Mutating a nanobody against an Rrf2 family transcriptional regulator

The target was an Rrf2 family transcriptional regulator from Rhizobium radiobacter.

Target sequence: MYITSKSETAIRLLVFHAGRGRPLEPISTKEAAAALGTSADYLRYVSRILSYRGYLIAIKGRGFYLGRNPAEIPIACVLKITQRRTIEYGLVIQDMPKSIFSQFLEEKMGTGTMYFSYALSDLVSDWIAPLSPDR

Starting nanobody binder, numbered sequentially along the chain: QVQLVESGGRLVQTGGSLRLSCAASGDTSNIAMMGWFRQAPGKEREFVAAISVLLGIMYYADSVAGRFTISRDNAKNTVALQMNSLKPEDTAIYYCAARDRDSPNGPYRYWGQGTQVTVSS

All structures and binding effects described here were predicted by computation, and none was measured in an experiment.

The first design carried Pro107Gln in the binder's CDR3 loop, a mutation worth a look because it improved predicted binding. The proline had rested against target Asp134, whereas the glutamine lay against the neighboring Arg135. Binder Ile57 also picked up a contact with target Ala35. A flexible, polar side chain may have suited the charged end of the target chain better than a rigid ring did. Gln107 was carried forward.

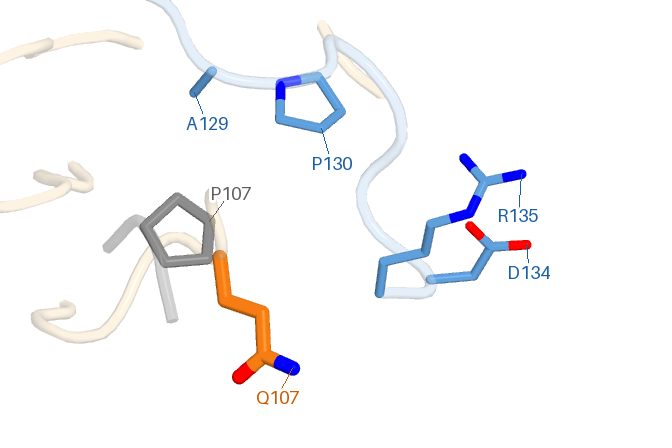
Pro107Gln, with the old side chain in gray, the new one in orange, and target Ala129, Pro130, Asp134 and Arg135 in blue. These views use one predicted model apiece and draw its polar contacts as dashes; the text goes by what most predictions agree on, which may be fewer bonds.

Introducing Ile31Thr in CDR1, Gly56Glu in CDR2 and the reversion Gln107Pro decreased predicted affinity relative to the best design so far. Position 31 only grazed target Trp127 with either side chain. Gly56 had lightly touched target Arg12 and Ala35, while Glu56 made a backbone hydrogen bond to Arg12. The restored proline kept the contact with target Arg135, but binder Ile57 lost target Ala35. Undoing the earlier gain may have contributed, although the three effects could not be separated. None of these mutations was kept.

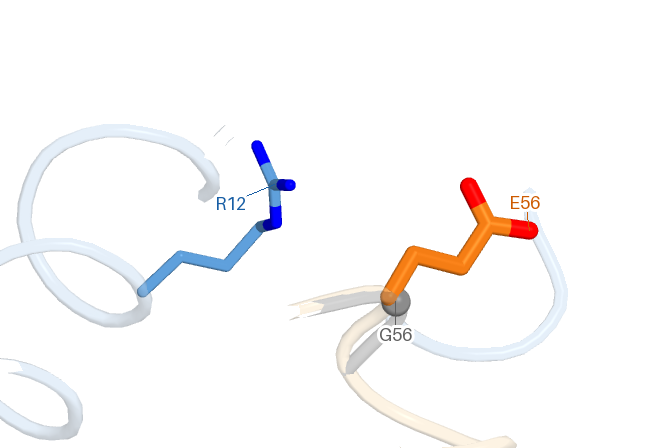
Gly56Glu beside target Arg12.

Basically, Asp102Ser in CDR3 pushed predicted binding upward. Neither the aspartate nor the serine made a steady contact with the target, and the only change elsewhere was that binder Ile57 lost its contact with target Ala35, so the contacts did not explain the gain. The binder with Ser102 and Gln107 became the best design so far.

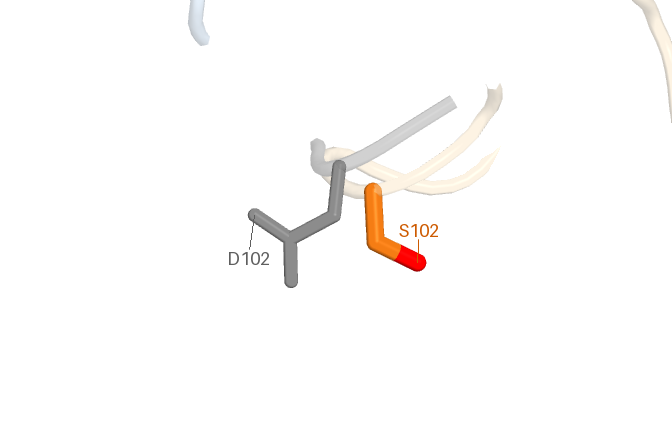
Asp102Ser, with no target residue near enough to draw.

The CDR2 combination of Val53Ile, Leu55Phe and Tyr59Phe deserved a look because it greatly impaired modelled binding. Position 53 lost its faint touch on target Ile100. Leu55 had nestled against target Arg12, Val15 and Phe101. Phe55 kept the backbone hydrogen bond to Arg12 and the contacts with Val15 and Phe101, and also reached target Leu123, Trp127 and Ile128. Phe59 stayed on target Phe16 and Ile128 while adding Arg20 and Leu131, and binder Met33 and Phe37 gained contacts too.

A wider set of contacts therefore did not make a better design. One possibility was that the bulky ring at 55 disturbed how the loop sat, but this design did not isolate it. The combination was dropped.

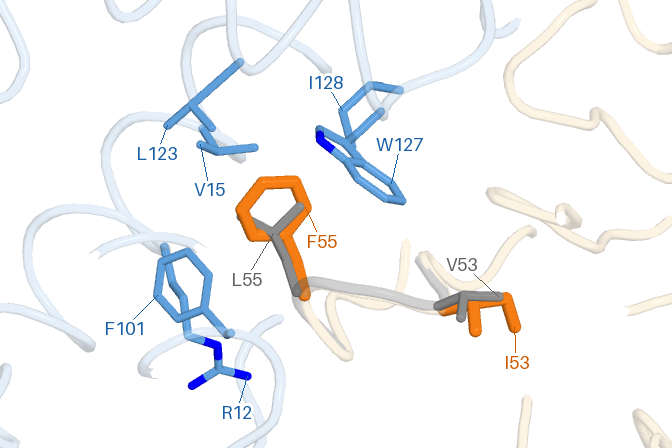
Leu55Phe and Val53Ile with target Arg12, Val15, Phe101, Leu123, Trp127 and Ile128.

Putting Val53Met and Met58Asp into CDR2, along with Gly106Thr in CDR3, sharply decreased predicted affinity. The variant could not be placed reliably on the target, so its contacts were unknown. Beforehand, Val53 and Gly106 had only brushed target Ile100 and Pro130, respectively, whereas Met58 had lain against target Ala35 and shared a hydrogen bond with it, backbone to backbone. A short, charged aspartate would be a poor substitute for that packing, which made it a plausible but unproven cause. The best design so far stayed as it was.

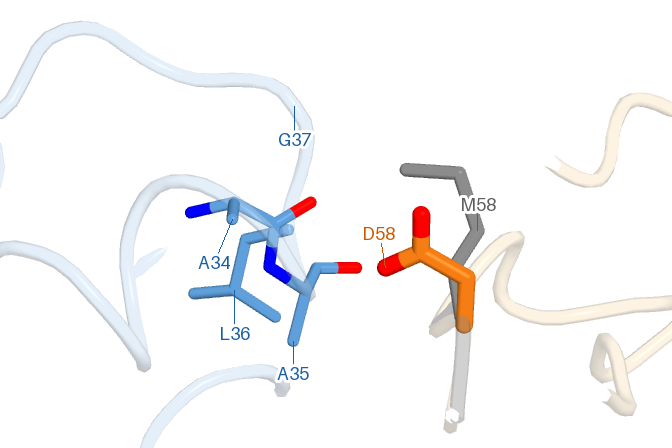
Met58Asp, laid onto the earlier design's pose, with target Ala34, Ala35, Leu36 and Gly37.

On its own, Leu54Phe in CDR2 pushed predicted binding steeply downward. The leucine had sat in a hydrophobic cluster formed by target Ile100, Phe101, Phe104 and Trp127, and no dependable complex emerged with phenylalanine. Because both side chains are hydrophobic, the likely problem was size or shape, with a broad, flat ring unable to fit where the branched leucine had. Leu54 was retained.

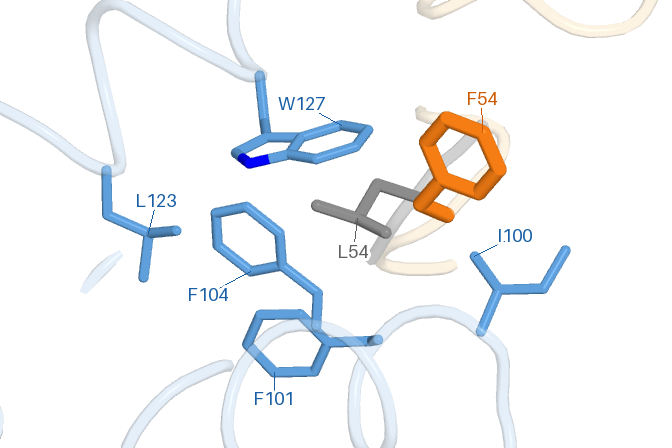
Leu54Phe with target Ile100, Phe101, Phe104, Leu123 and Trp127.

Tyr59Arg in CDR2 merited attention because it severely impaired computed binding. The tyrosine had leaned on target Phe16 and Ile128, and the arginine gave up both for target Leu131. The hydrogen bond from binder Arg99 to the backbone of target Ile128 also disappeared. This nonpolar patch seemed to prefer an aromatic ring to a flexible, charged chain, and the mutation was discarded.

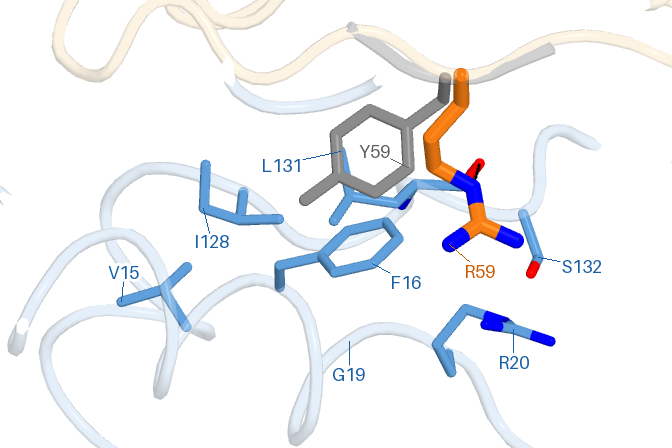
Tyr59Arg with target Val15, Phe16, Gly19, Arg20, Ile128, Leu131 and Ser132.

Introducing Ile57Thr into CDR2 greatly decreased the binder's expected affinity. Ile57 had fitted against target Arg12, Val15, Phe16 and Leu36, a mostly hydrophobic helical surface, while the position of the threonine variant was uncertain. Threonine branches at the same carbon as isoleucine but is smaller and bears a hydroxyl, so it probably filled less of the space and brought a polar group into greasy surroundings. Ile57 stayed.

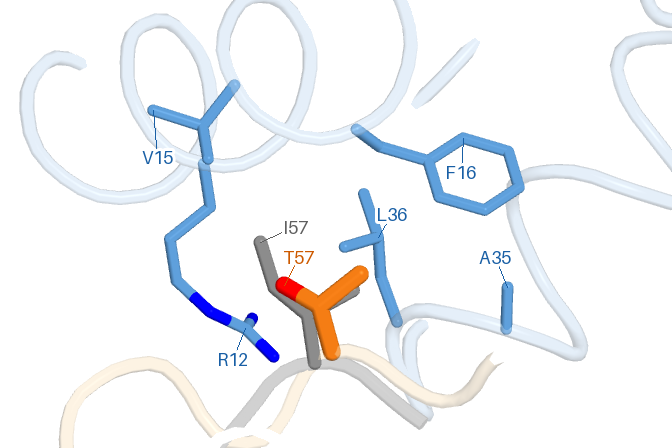
Ile57Thr with target Arg12, Val15, Phe16, Ala35 and Leu36.

Put simply, Arg101Phe in CDR3 drove predicted binding far down. The arginine had lain against target Trp127, and the variant gave no trustworthy arrangement to compare with it. Arginine can offer a tryptophan both a long aliphatic stem and a positive charge that attracts the face of the ring. Losing that reach or charge may have outweighed any aromatic stacking that phenylalanine could supply. The arginine was kept.

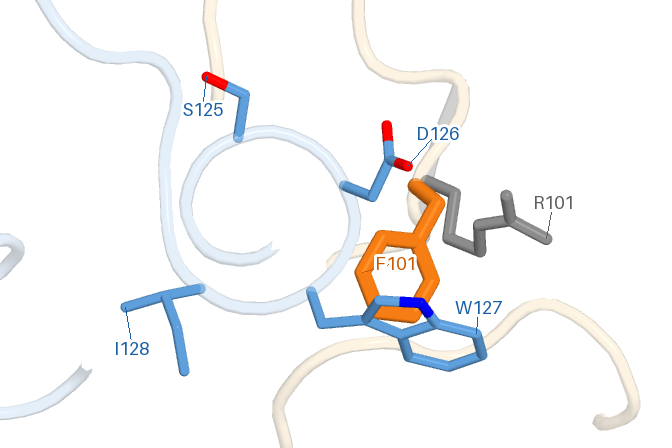
Arg101Phe, laid onto the earlier design's pose, with target Ser125, Asp126, Trp127 and Ile128.

Ile57Leu in CDR2 was worth examining because it strongly impaired predicted binding. Leucine touched the same target residues as isoleucine had, namely Arg12, Val15, Phe16 and Leu36, and binder Met33 and Tyr108 even gained contacts with target Ala129. The contacts did not account for the loss. Taken with the threonine result, it suggested that this site needed both the hydrophobic bulk and the particular shape of isoleucine, which remained in place.

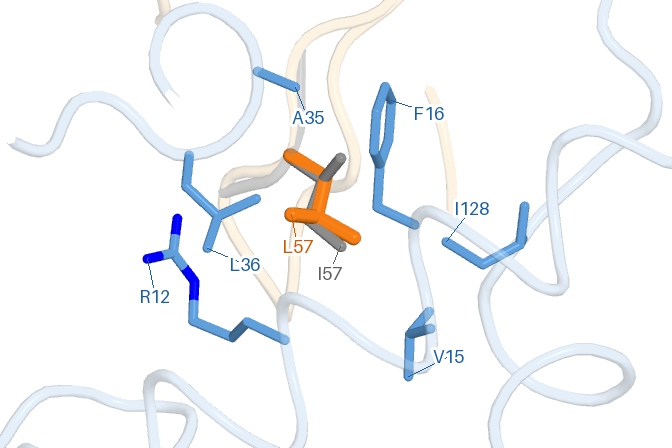
Ile57Leu with target Arg12, Val15, Phe16, Ala35, Leu36 and Ile128.

Introducing Gly56Gln into CDR2 left predicted affinity about unchanged. Where glycine had only skimmed target Arg12 and Ala35, glutamine made a backbone hydrogen bond to Arg12, and binder Leu55 gained a contact with target Leu123. Gly56 had made such a bond in the starting design, so the bond did not require a new side chain. The position apparently had room for glutamine without benefiting from it, and the best design so far kept its glycine.

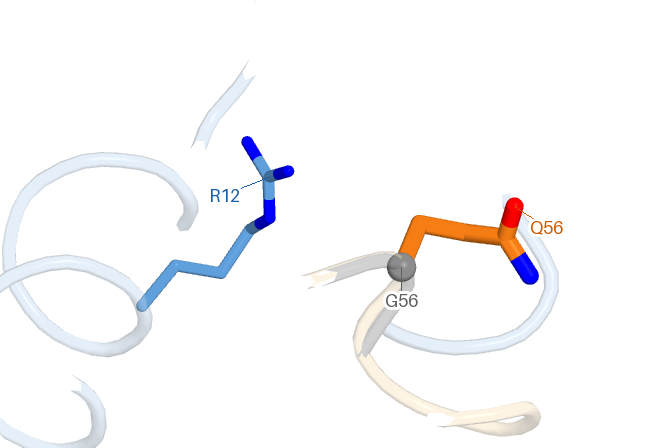
Gly56Gln beside target Arg12.

Together, Leu55Ser, Gly56Pro and Tyr59Arg in CDR2 pushed modelled binding sharply downward. No reliable placement was found for this design. Serine lacked the bulk that Leu55 had set against target Arg12, Val15 and Phe101, proline restricted the backbone next to target Arg12, and arginine removed the ring that had met target Phe16 and Ile128. Tyr59Arg had already been very damaging alone, so the result said little about the other two mutations. All three were set aside.

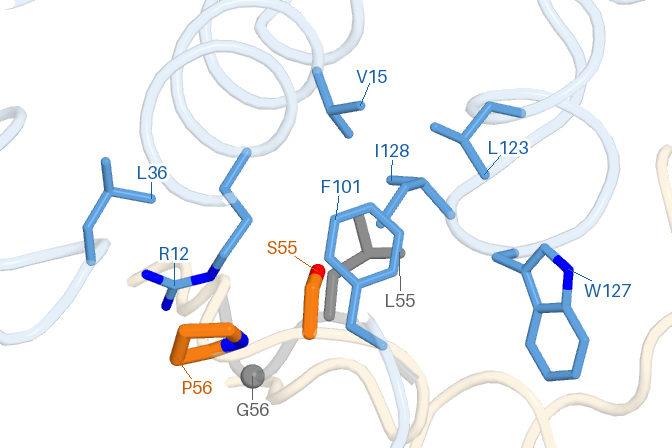
Leu55Ser and Gly56Pro, laid onto the earlier design's pose, with target Arg12, Val15, Leu36, Phe101, Leu123, Trp127 and Ile128.

Ile31Tyr in CDR1 was worth a look because it impaired predicted binding. Both isoleucine and tyrosine made only glancing contact with target Trp127, so the larger ring added no useful packing. The contacts offered no clear reason for the decline, and the mutation was not carried forward.

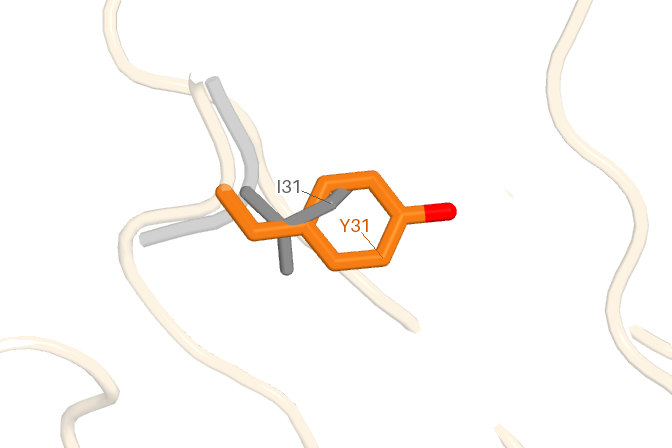
Ile31Tyr, with no target residue close enough to be shown.

Bringing Ala32Lys in CDR1, Met58Leu in CDR2 and Asn105Ser in CDR3 into the binder greatly decreased its computed affinity. Ala32 had sat against target Trp127, Met58 had packed and hydrogen bonded with target Ala35, and Asn105 had just reached target Pro130. The new complex was too uncertain to read. A long, charged lysine may have crowded the tryptophan, or a branched leucine may have upset the backbone pairing at 58, but no single mutation could be blamed. The design was dropped.

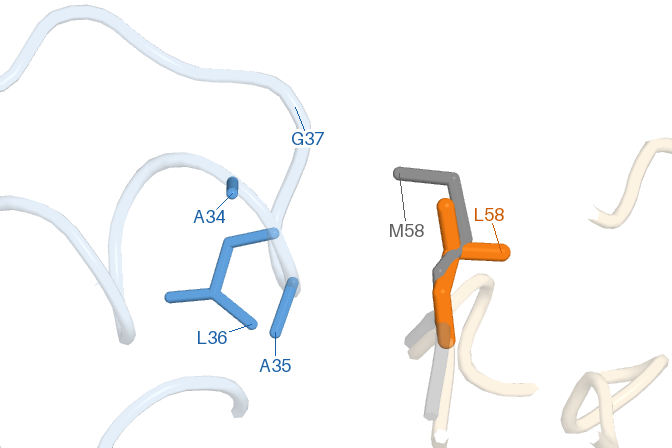
Met58Leu with target Ala34, Ala35, Leu36 and Gly37.

In combination, Ile31Thr in CDR1, Tyr59Phe in CDR2 and Asp100Glu in CDR3 pushed predicted binding upward. Little changed at the mutated positions. Thr31 still grazed target Trp127, Phe59 held target Phe16 and Ile128 without the tyrosine hydroxyl, and Glu100, like the aspartate, had no steady target contact. The new interactions appeared elsewhere. Binder Asp62, in the framework, formed a salt bridge with target Arg22, while target Asp126 gained a salt bridge with binder Arg101 and a hydrogen bond with binder Ser102.

The mutations may have shifted the loops enough to align these polar partners, though none could be credited individually. Ile31Thr and Tyr59Phe had each appeared in an earlier design that fared worse, a reminder that a combination's outcome need not apply to each member. All three mutations joined Ser102 and Gln107 in the best design so far.

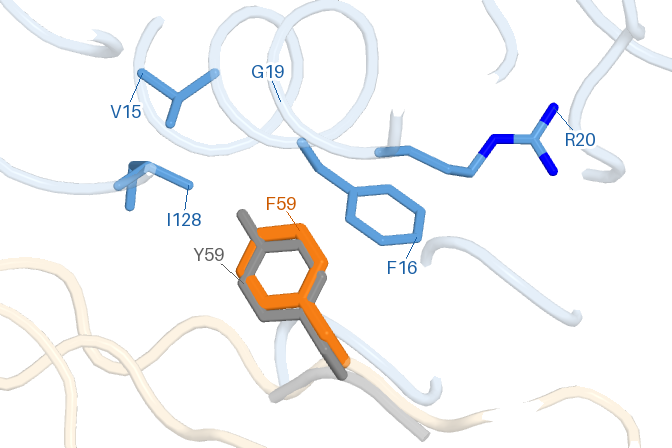
Tyr59Phe with target Val15, Phe16, Gly19, Arg20 and Ile128.

Leu55Val in CDR2 deserved attention because it greatly impaired predicted binding. Valine preserved the backbone hydrogen bond to target Arg12 and still met target Arg12, Val15 and Phe101, while binder Phe47 and Phe59 gained contacts with target Leu131. These contacts alone did not explain the drop. Being one carbon shorter, valine may have touched the same neighbors while filling the space between them less well. Leu55 was retained.

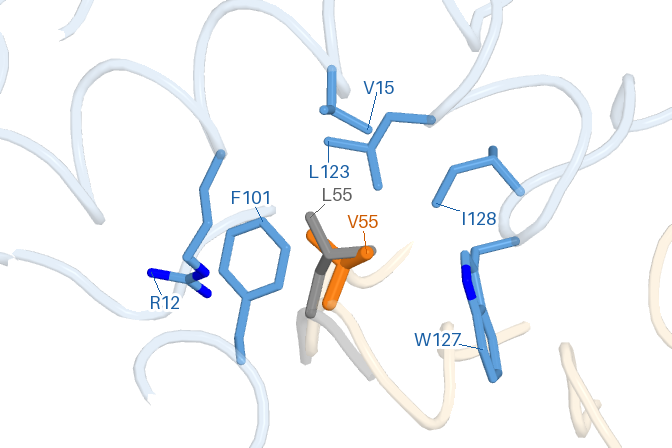
Leu55Val with target Arg12, Val15, Phe101, Leu123, Trp127 and Ile128.

Introducing Leu54Thr into CDR2 steeply decreased predicted affinity. Threonine still reached target Ile100 and Trp127 but lost the leucine's contacts with target Phe101 and Phe104, and the salt bridge between binder Arg101 and target Asp126 broke. New contacts from binder Phe47 and Phe59 to target Leu131, and from binder Leu55 to target Ile128, did not compensate. Threonine was probably too small and polar for this hydrophobic cluster, much as phenylalanine had seemed too bulky. Leu54 stayed.

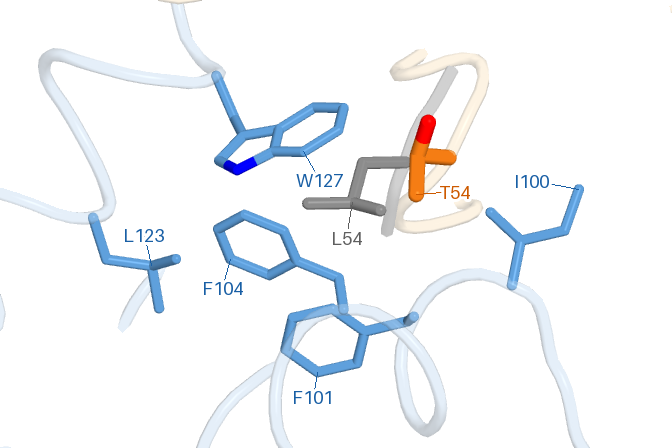
Leu54Thr with target Ile100, Phe101, Phe104, Leu123 and Trp127.

The best design overall carried Ile31Thr, Tyr59Phe, Asp100Glu, Asp102Ser and Pro107Gln. Its predicted binding was far better than that of the starting nanobody, and its interface was modelled with confidence.

Final sequence: QVQLVESGGRLVQTGGSLRLSCAASGDTSNTAMMGWFRQAPGKEREFVAAISVLLGIMFYADSVAGRFTISRDNAKNTVALQMNSLKPEDTAIYYCAARERSSPNGQYRYWGQGTQVTVSS

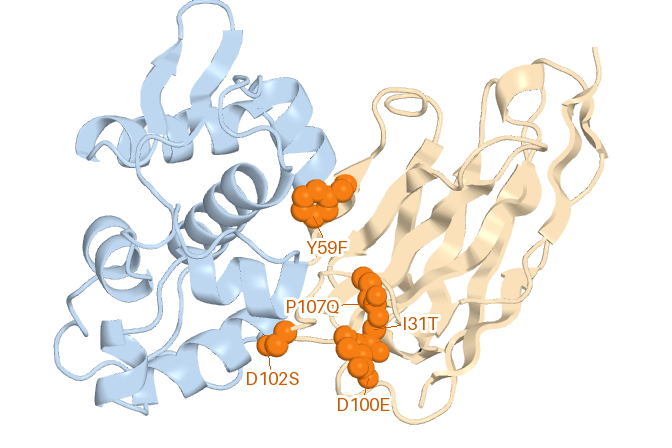
The whole final complex, with the target in pale blue, the binder in pale orange, and the side chains that differ from the start as orange spheres.

Against this target, the predictions favored a closely fitted hydrophobic CDR2. They preferred leucine at 54 for the cluster of target Ile100, Phe101, Phe104 and Trp127, leucine at 55 against target Arg12, Val15 and Phe101, and isoleucine at 57 against target Arg12, Val15, Phe16 and Leu36. Position 59 was best served by an aromatic ring on target Phe16 and Ile128. Backbone hydrogen bonds from binder Leu55 to target Arg12 and from binder Met58 to target Ala35 accompanied this packing, although Met58 was never mutated alone.

Around that core, the favored design placed its small Ala32 and long, positively charged Arg101 against target Trp127, while its Met33 and Arg99 engaged target Ile128. It also paired its Arg101 and Ser102 with target Asp126, and its Asp62 with target Arg22. The predictions disfavored every replacement tried alone at 54, 55 and 57, even conservative ones, as well as arginine at 59, phenylalanine at 101 and tyrosine at 31. Extra contacts around target Ala129 and Leu131 were no sign of improvement. Overall, the predictions favored preserving the shape of the hydrophobic core and making modest, mostly polar changes around its edge.